Client: The target is cytochrome c2 from Rubrivivax gelatinosus: ATPAELATKAGCAVCHQPTAKGLGPSYQEIAKKYKGQAGAPALMAERVRKGSVGIFGKLPMTPTPPARISDADLKLVIDWILKTP

The starting antibody Fv is: VH: QVQLQESGPGLVKPSETLSLTCTVSGFSVSDASLHWVRQAPGKGLEWLGVIFEGGWIAYNTPFTSRLTISVDTSKNQFSLKLSSVTAADTAVYYCARTEGLVIAHWGQGTLVTVSS VL: EIVLTQSPDFQSVTPKEKVTITCRASQSVYKNLHWYQQKPDQSPKLLIKHATTLESGIPSRFSGSGSGTDFTLTINSLEAEDAATYYCQQDDTLPYTFGQGTKLEIK

Consultant: Every structure here, and every verdict on whether binding rises, falls or holds, is computed rather than measured.

Client: Numbering each chain sequentially, the first round is VH F52Y and L101F with VL N32L. Tell me plainly whether it helps or harms binding.

Consultant: Neither, really, by prediction, so the starting sequence remains the working design. VH Y52 covers target A42, L43 and E46, just as phenylalanine does. VH F101 extends leucine's contact with target K50 along the G51 to V53 loop, and VL L32 rests against target I55, which asparagine only grazes. Meanwhile VL Y30 loses I55, and VH W56 trades target P41 and K75 for R49, D71 and L74. Gains and losses may cancel.

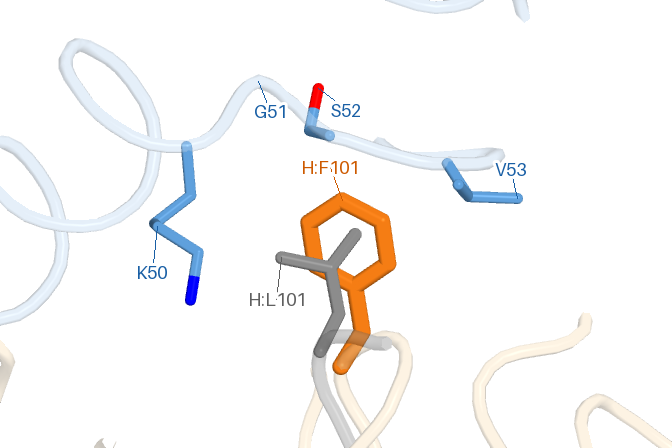
VH L101F beside target K50, G51, S52 and V53, with the old side chain gray, the new one orange and the target's residues blue. The close-ups each come from a single predicted structure, whose polar contacts are dashed; a bond that most other predictions lack is treated as absent in the text.

Client: For my report, what is the expected effect of VH S33N and A58L with VL Y30I?

Consultant: They are expected to diminish binding, and are dropped. In the working design, VH S33 hydrogen-bonds to target E46, VH A58 skims G39 and A42, and VL Y30 lies against G54, I55 and F56. The variant cannot be placed reliably on the target. Disturbing the hydrogen bond or losing the ring could matter, but the effects cannot be separated.

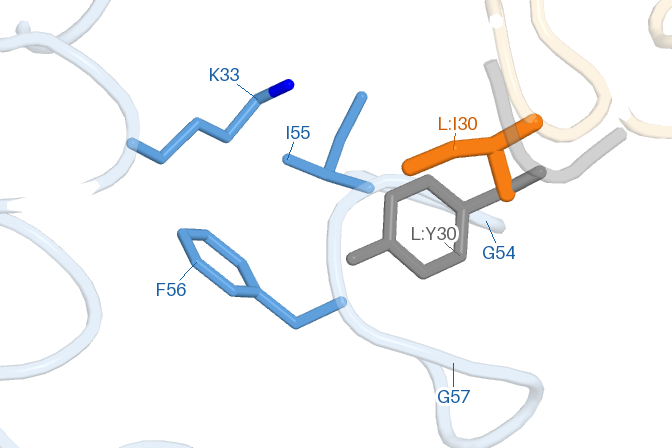
VL Y30I with target K33 and G54 through G57.

Client: Would VH E53S and A58V with VL T93N tighten or loosen the grip?

Consultant: Tighten it slightly, the predictions say, and all three enter the working design. VH position 53 gives up packing and a salt bridge with target K50 for hydrogen bonds to E46, one involving backbone. VH V58 reaches target G39, which alanine hardly meets, and the amide of VL N93 adds a hydrogen bond to the existing packing against target Q37. Elsewhere, VH D31 gains a backbone hydrogen bond to K50, and VH L101 picks up target E46 and R47. Together these may just outweigh the lost charge pair.

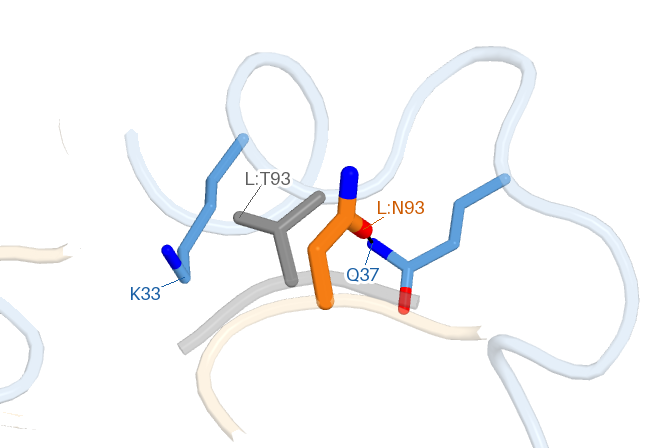
VL T93N with target K33 and Q37.

Client: Do VH F52Q and S53Q with VL Y30H do anything to binding at all?

Consultant: Yes, they greatly weaken predicted binding, so the working design stands. No dependable bound structure emerges. Glutamine replaces the VH F52 ring that covers target A42, L43 and E46, another replaces the serine bonded to E46, and histidine offers target I55 and F56 a smaller, more polar ring. Lost hydrophobic packing is a plausible cause.

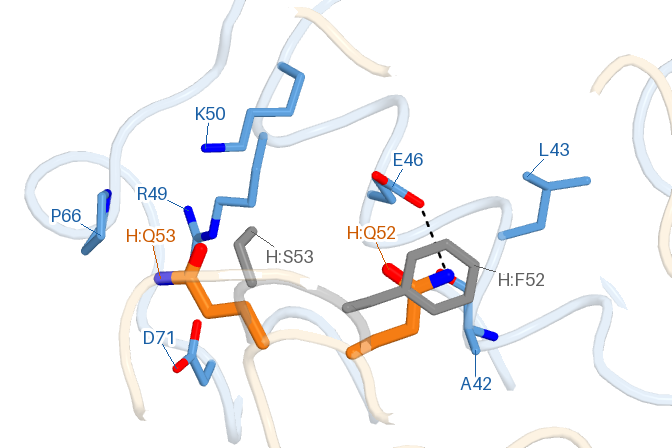
VH F52Q and S53Q with target residues including A42, L43, E46, R49 and K50.

Client: Judge the variant with VH W56Y and VL N32L: does binding drop?

Consultant: No, predicted binding holds steady, and neither substitution is kept. VH W56 spans target P41, A42 and K75, whereas the smaller tyrosine retains only A42. VL L32 again meets target I55, and VH L101 exchanges E46 and R47 for G51. Better packing on the loop may offset reduced coverage of the helices.

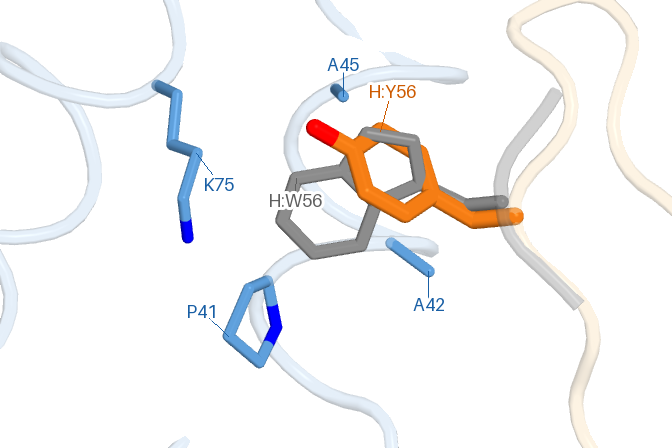
VH W56Y with target P41, A42, A45 and K75.

Client: Plainly, does VL K31I with VL N32L help or harm?

Consultant: It helps predicted binding, and both join the working design. The old lysine and asparagine only brush the target loop, while I31 settles against target G54 and L32 against I55. VH L101 again leaves E46 and R47 for G51. Nonpolar side chains seem to suit this uncharged stretch. The earlier neutral rounds with N32L carry other substitutions, so I cannot assign the gain to either residue alone.

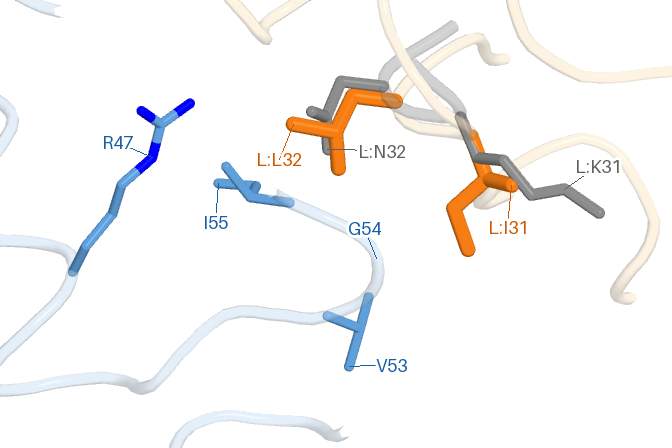
VL K31I and N32L with target R47, V53, G54 and I55.

Client: In short, what should I expect from VH F52R with VL Y30V?

Consultant: Expect sharply diminished binding, so the pair is discarded. There is no trustworthy model of this complex. Arginine brings a charge to the largely nonpolar patch around target A42 and L43, and valine has much less surface than tyrosine to offer target I55 and F56. Either could be costly.

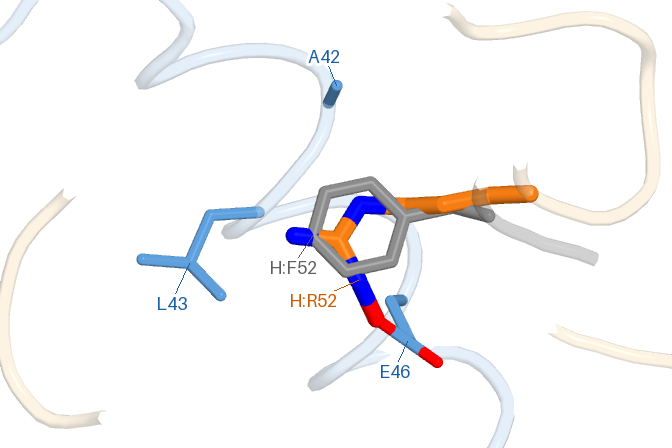
VH F52R with target A42, L43 and E46.

Client: Would VH F52S alone tighten or loosen the grip?

Consultant: Loosen it greatly, by prediction, so F52 stays. The variant finds no convincing position on the target, and here a single substitution is responsible. Small, polar serine presumably cannot replace the broad face that phenylalanine lays on the target helix at A42, L43 and E46.

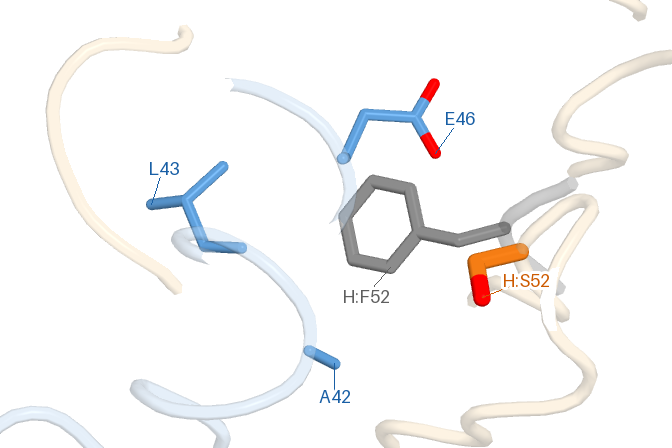
VH F52S with target A42, L43 and E46.

Client: Does VL N93H do anything to binding?

Consultant: Yes, it weakens modelled binding, and N93 is retained. Histidine both packs against and hydrogen-bonds to target Q37, as asparagine does. VL D92 gains a salt bridge to target R47, while VH L101 loses G51 and S52. These mixed changes do not clearly explain the decline.

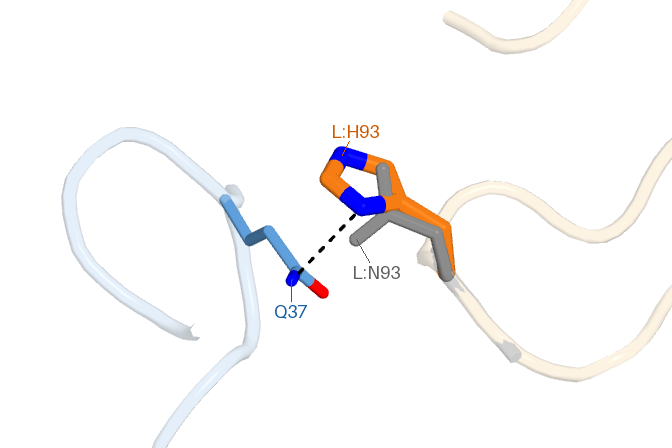
VL N93H with target Q37.

Client: Judge VH T33S's reverse, VH S33T: does binding drop?

Consultant: No, predicted binding climbs, and T33 goes into the working design. Serine and threonine both hydrogen-bond to target E46, so the contacts alone give no reason. Threonine's branching might hold its hydroxyl more steadily toward the carboxylate, but that is an inference.

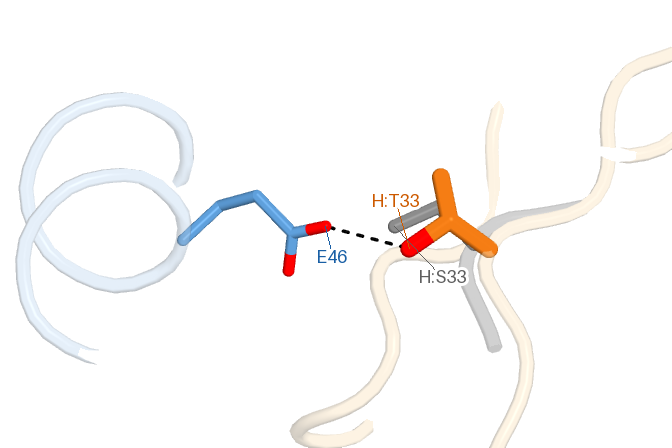
VH S33T with target E46.

Client: Tell me whether VH F52Y with VH S53F helps or harms.

Consultant: It harms predicted binding, and is left behind. Y52 preserves the contacts with target A42, L43 and E46. F53 keeps the backbone hydrogen bond to E46 and leans on target R49 and K50, but loses serine's other bond to E46. VH W56 also trades target P41 and K75 for D71, and VL H50 meets V53. The added packing may not repay the missing hydroxyl, though Y52 could contribute to the loss.

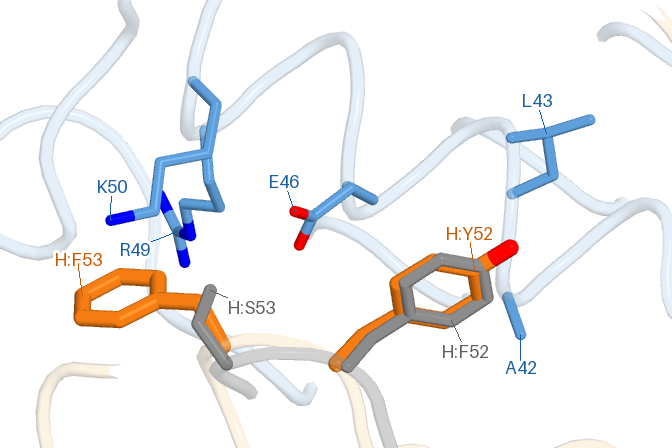
VH F52Y and S53F with target A42, L43, E46, R49 and K50.

Client: What is the expected effect of VH S53F, V58S and L101G?

Consultant: They are expected to diminish binding severely, and none is adopted. With no reliable bound structure, I can only describe what is removed: the hydroxyl facing target E46, the valine against G39, and the leucine lying along K50 through V53. Glycine leaves no side chain to cover that stretch and may also make the binder's CDR-H3 loop floppier.

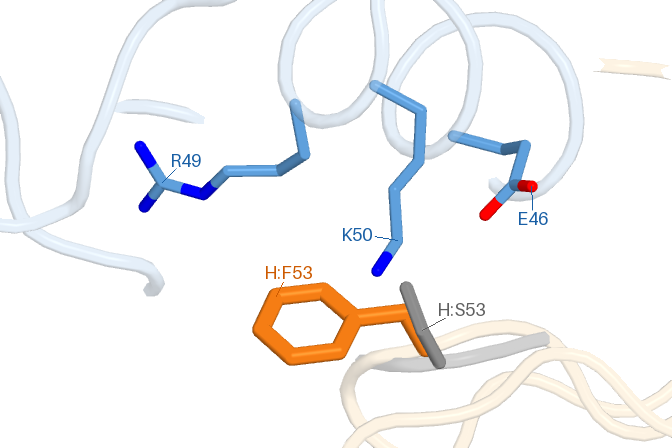
VH S53F with target E46, R49 and K50.

Client: Would VH T33S with VH S53T tighten or loosen the hold?

Consultant: Loosen it, according to the predictions, so the working design is unchanged. Position 33 goes from hydrogen-bonding target E46 to scarcely reaching it. T53 keeps serine's bonds and adds packing against E46 and K50. VH L101 shifts from target G51 to E46 and R47, and VL H50 gains V53. Undoing the favorable S33T probably contributes, while the effect of T53 itself is unresolved.

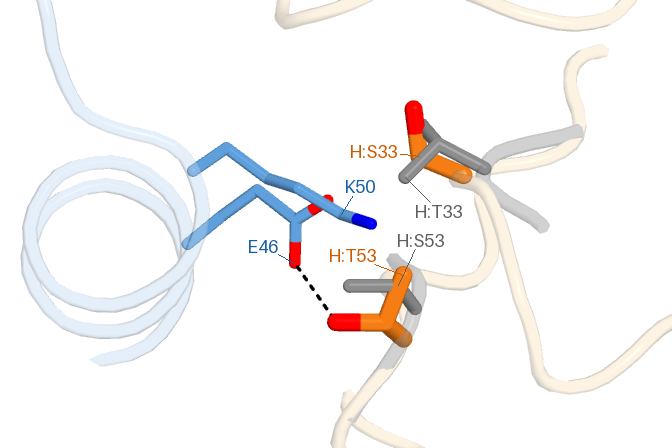
VH T33S and S53T with target E46 and K50.

Client: Does VH L101G with VL Y30E and D92E change binding at all?

Consultant: Yes, computed binding is far weaker, and the set is rejected. VH G101 has no lasting contact where leucine covers target K50 through V53. VL E30 merely skims target G54 and I55, whereas tyrosine presses against I55 and F56. VL E92 preserves the salt bridge to target K33 and the backbone hydrogen bond to R47, so lost packing at the other two positions is the likelier cause.

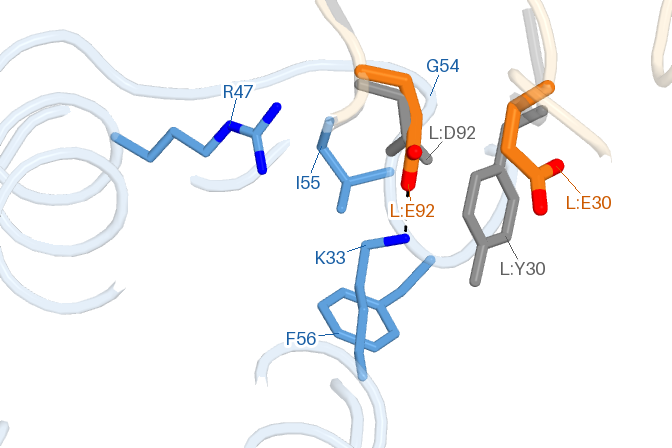
VL D92E and Y30E with target K33, R47, G54, I55 and F56.

Client: Judge VH T33S and V58A with VL N93T: does binding fall?

Consultant: Yes, it is predicted to fall, so these reversions are not kept. VH S33 still bonds to target E46, but VH A58 loses G39, and VL T93 touches Q37 without the hydrogen bond. VH S53 swaps its E46 bonds for one to K50, and VH W56 trades target P41 for D71 and L74. This supports T33, V58 and N93 as a group.

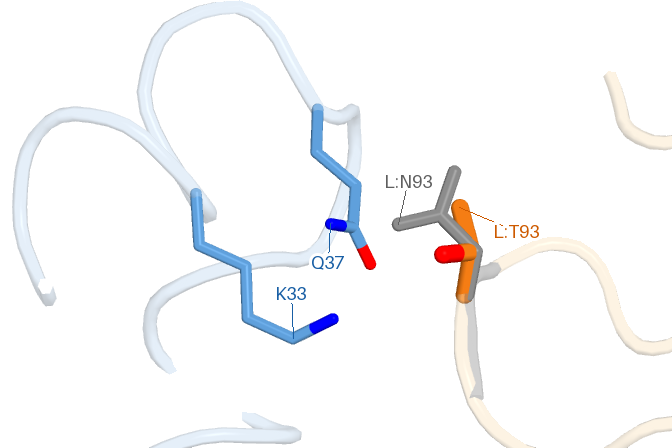
VL N93T with target K33 and Q37.

Client: Do VH W56V and L101Y with VL D92E help or harm?

Consultant: They harm predicted binding badly, and the working design stays. No credible complex emerges to inspect. Valine probably cannot span target P41, A42, A45 and K75 as tryptophan does, and tyrosine may fit K50 through V53 less well than leucine. VL E92 keeps aspartate's contacts in its earlier round, but both variants containing it fare poorly, so it cannot be cleared.

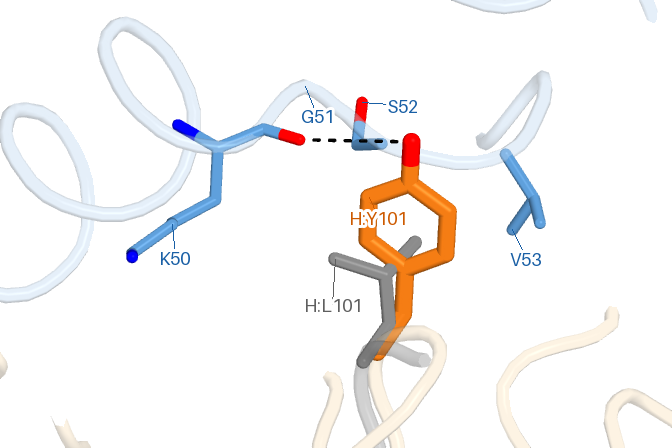
VH L101Y with target K50, G51, S52 and V53.

Client: Which design comes out best overall?

Consultant: The one carrying VH S33T, E53S and A58V with VL K31I, N32L and T93N. It is predicted to bind far better than the start, with moderate confidence in its modelled interface: VH: QVQLQESGPGLVKPSETLSLTCTVSGFSVSDATLHWVRQAPGKGLEWLGVIFSGGWIVYNTPFTSRLTISVDTSKNQFSLKLSSVTAADTAVYYCARTEGLVIAHWGQGTLVTVSS VL: EIVLTQSPDFQSVTPKEKVTITCRASQSVYILLHWYQQKPDQSPKLLIKHATTLESGIPSRFSGSGSGTDFTLTINSLEAEDAATYYCQQDDNLPYTFGQGTKLEIK

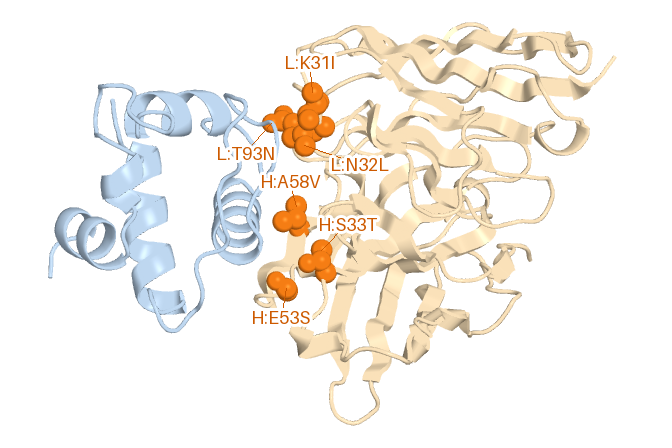
The whole final complex, with the target pale blue, the binder pale orange and side chains that differ from the start as orange spheres.

Client: So what does this target want from a binder?

Consultant: On the helical face, the predictions favor aromatic rings: VH F52 over target A42, L43 and E46, and VH W56 across P41, A42, A45 and K75. Tyrosine appears tolerable at either in some combinations, without a demonstrated gain. Target E46 is best served by small hydroxyl side chains, VH T33 and S53.

From target K50 to F56, they favor hydrophobic cover from VH L101 and VL Y30, I31 and L32. Around target Q37 and G39, they favor the amide of VL N93 alongside nonpolar VL L94 and VH V58. The acidic VL D92 pairs with target K33 and, like VL D91, makes a backbone hydrogen bond to R47.

The clearest things to avoid are serine at VH 52 and histidine at VL 93, each unfavorable alone. Combined substitutions also argue, less directly, against glutamine or arginine at VH 52, bulk at VH 53, glycine at VH 101, and replacing the tyrosine at VL 30.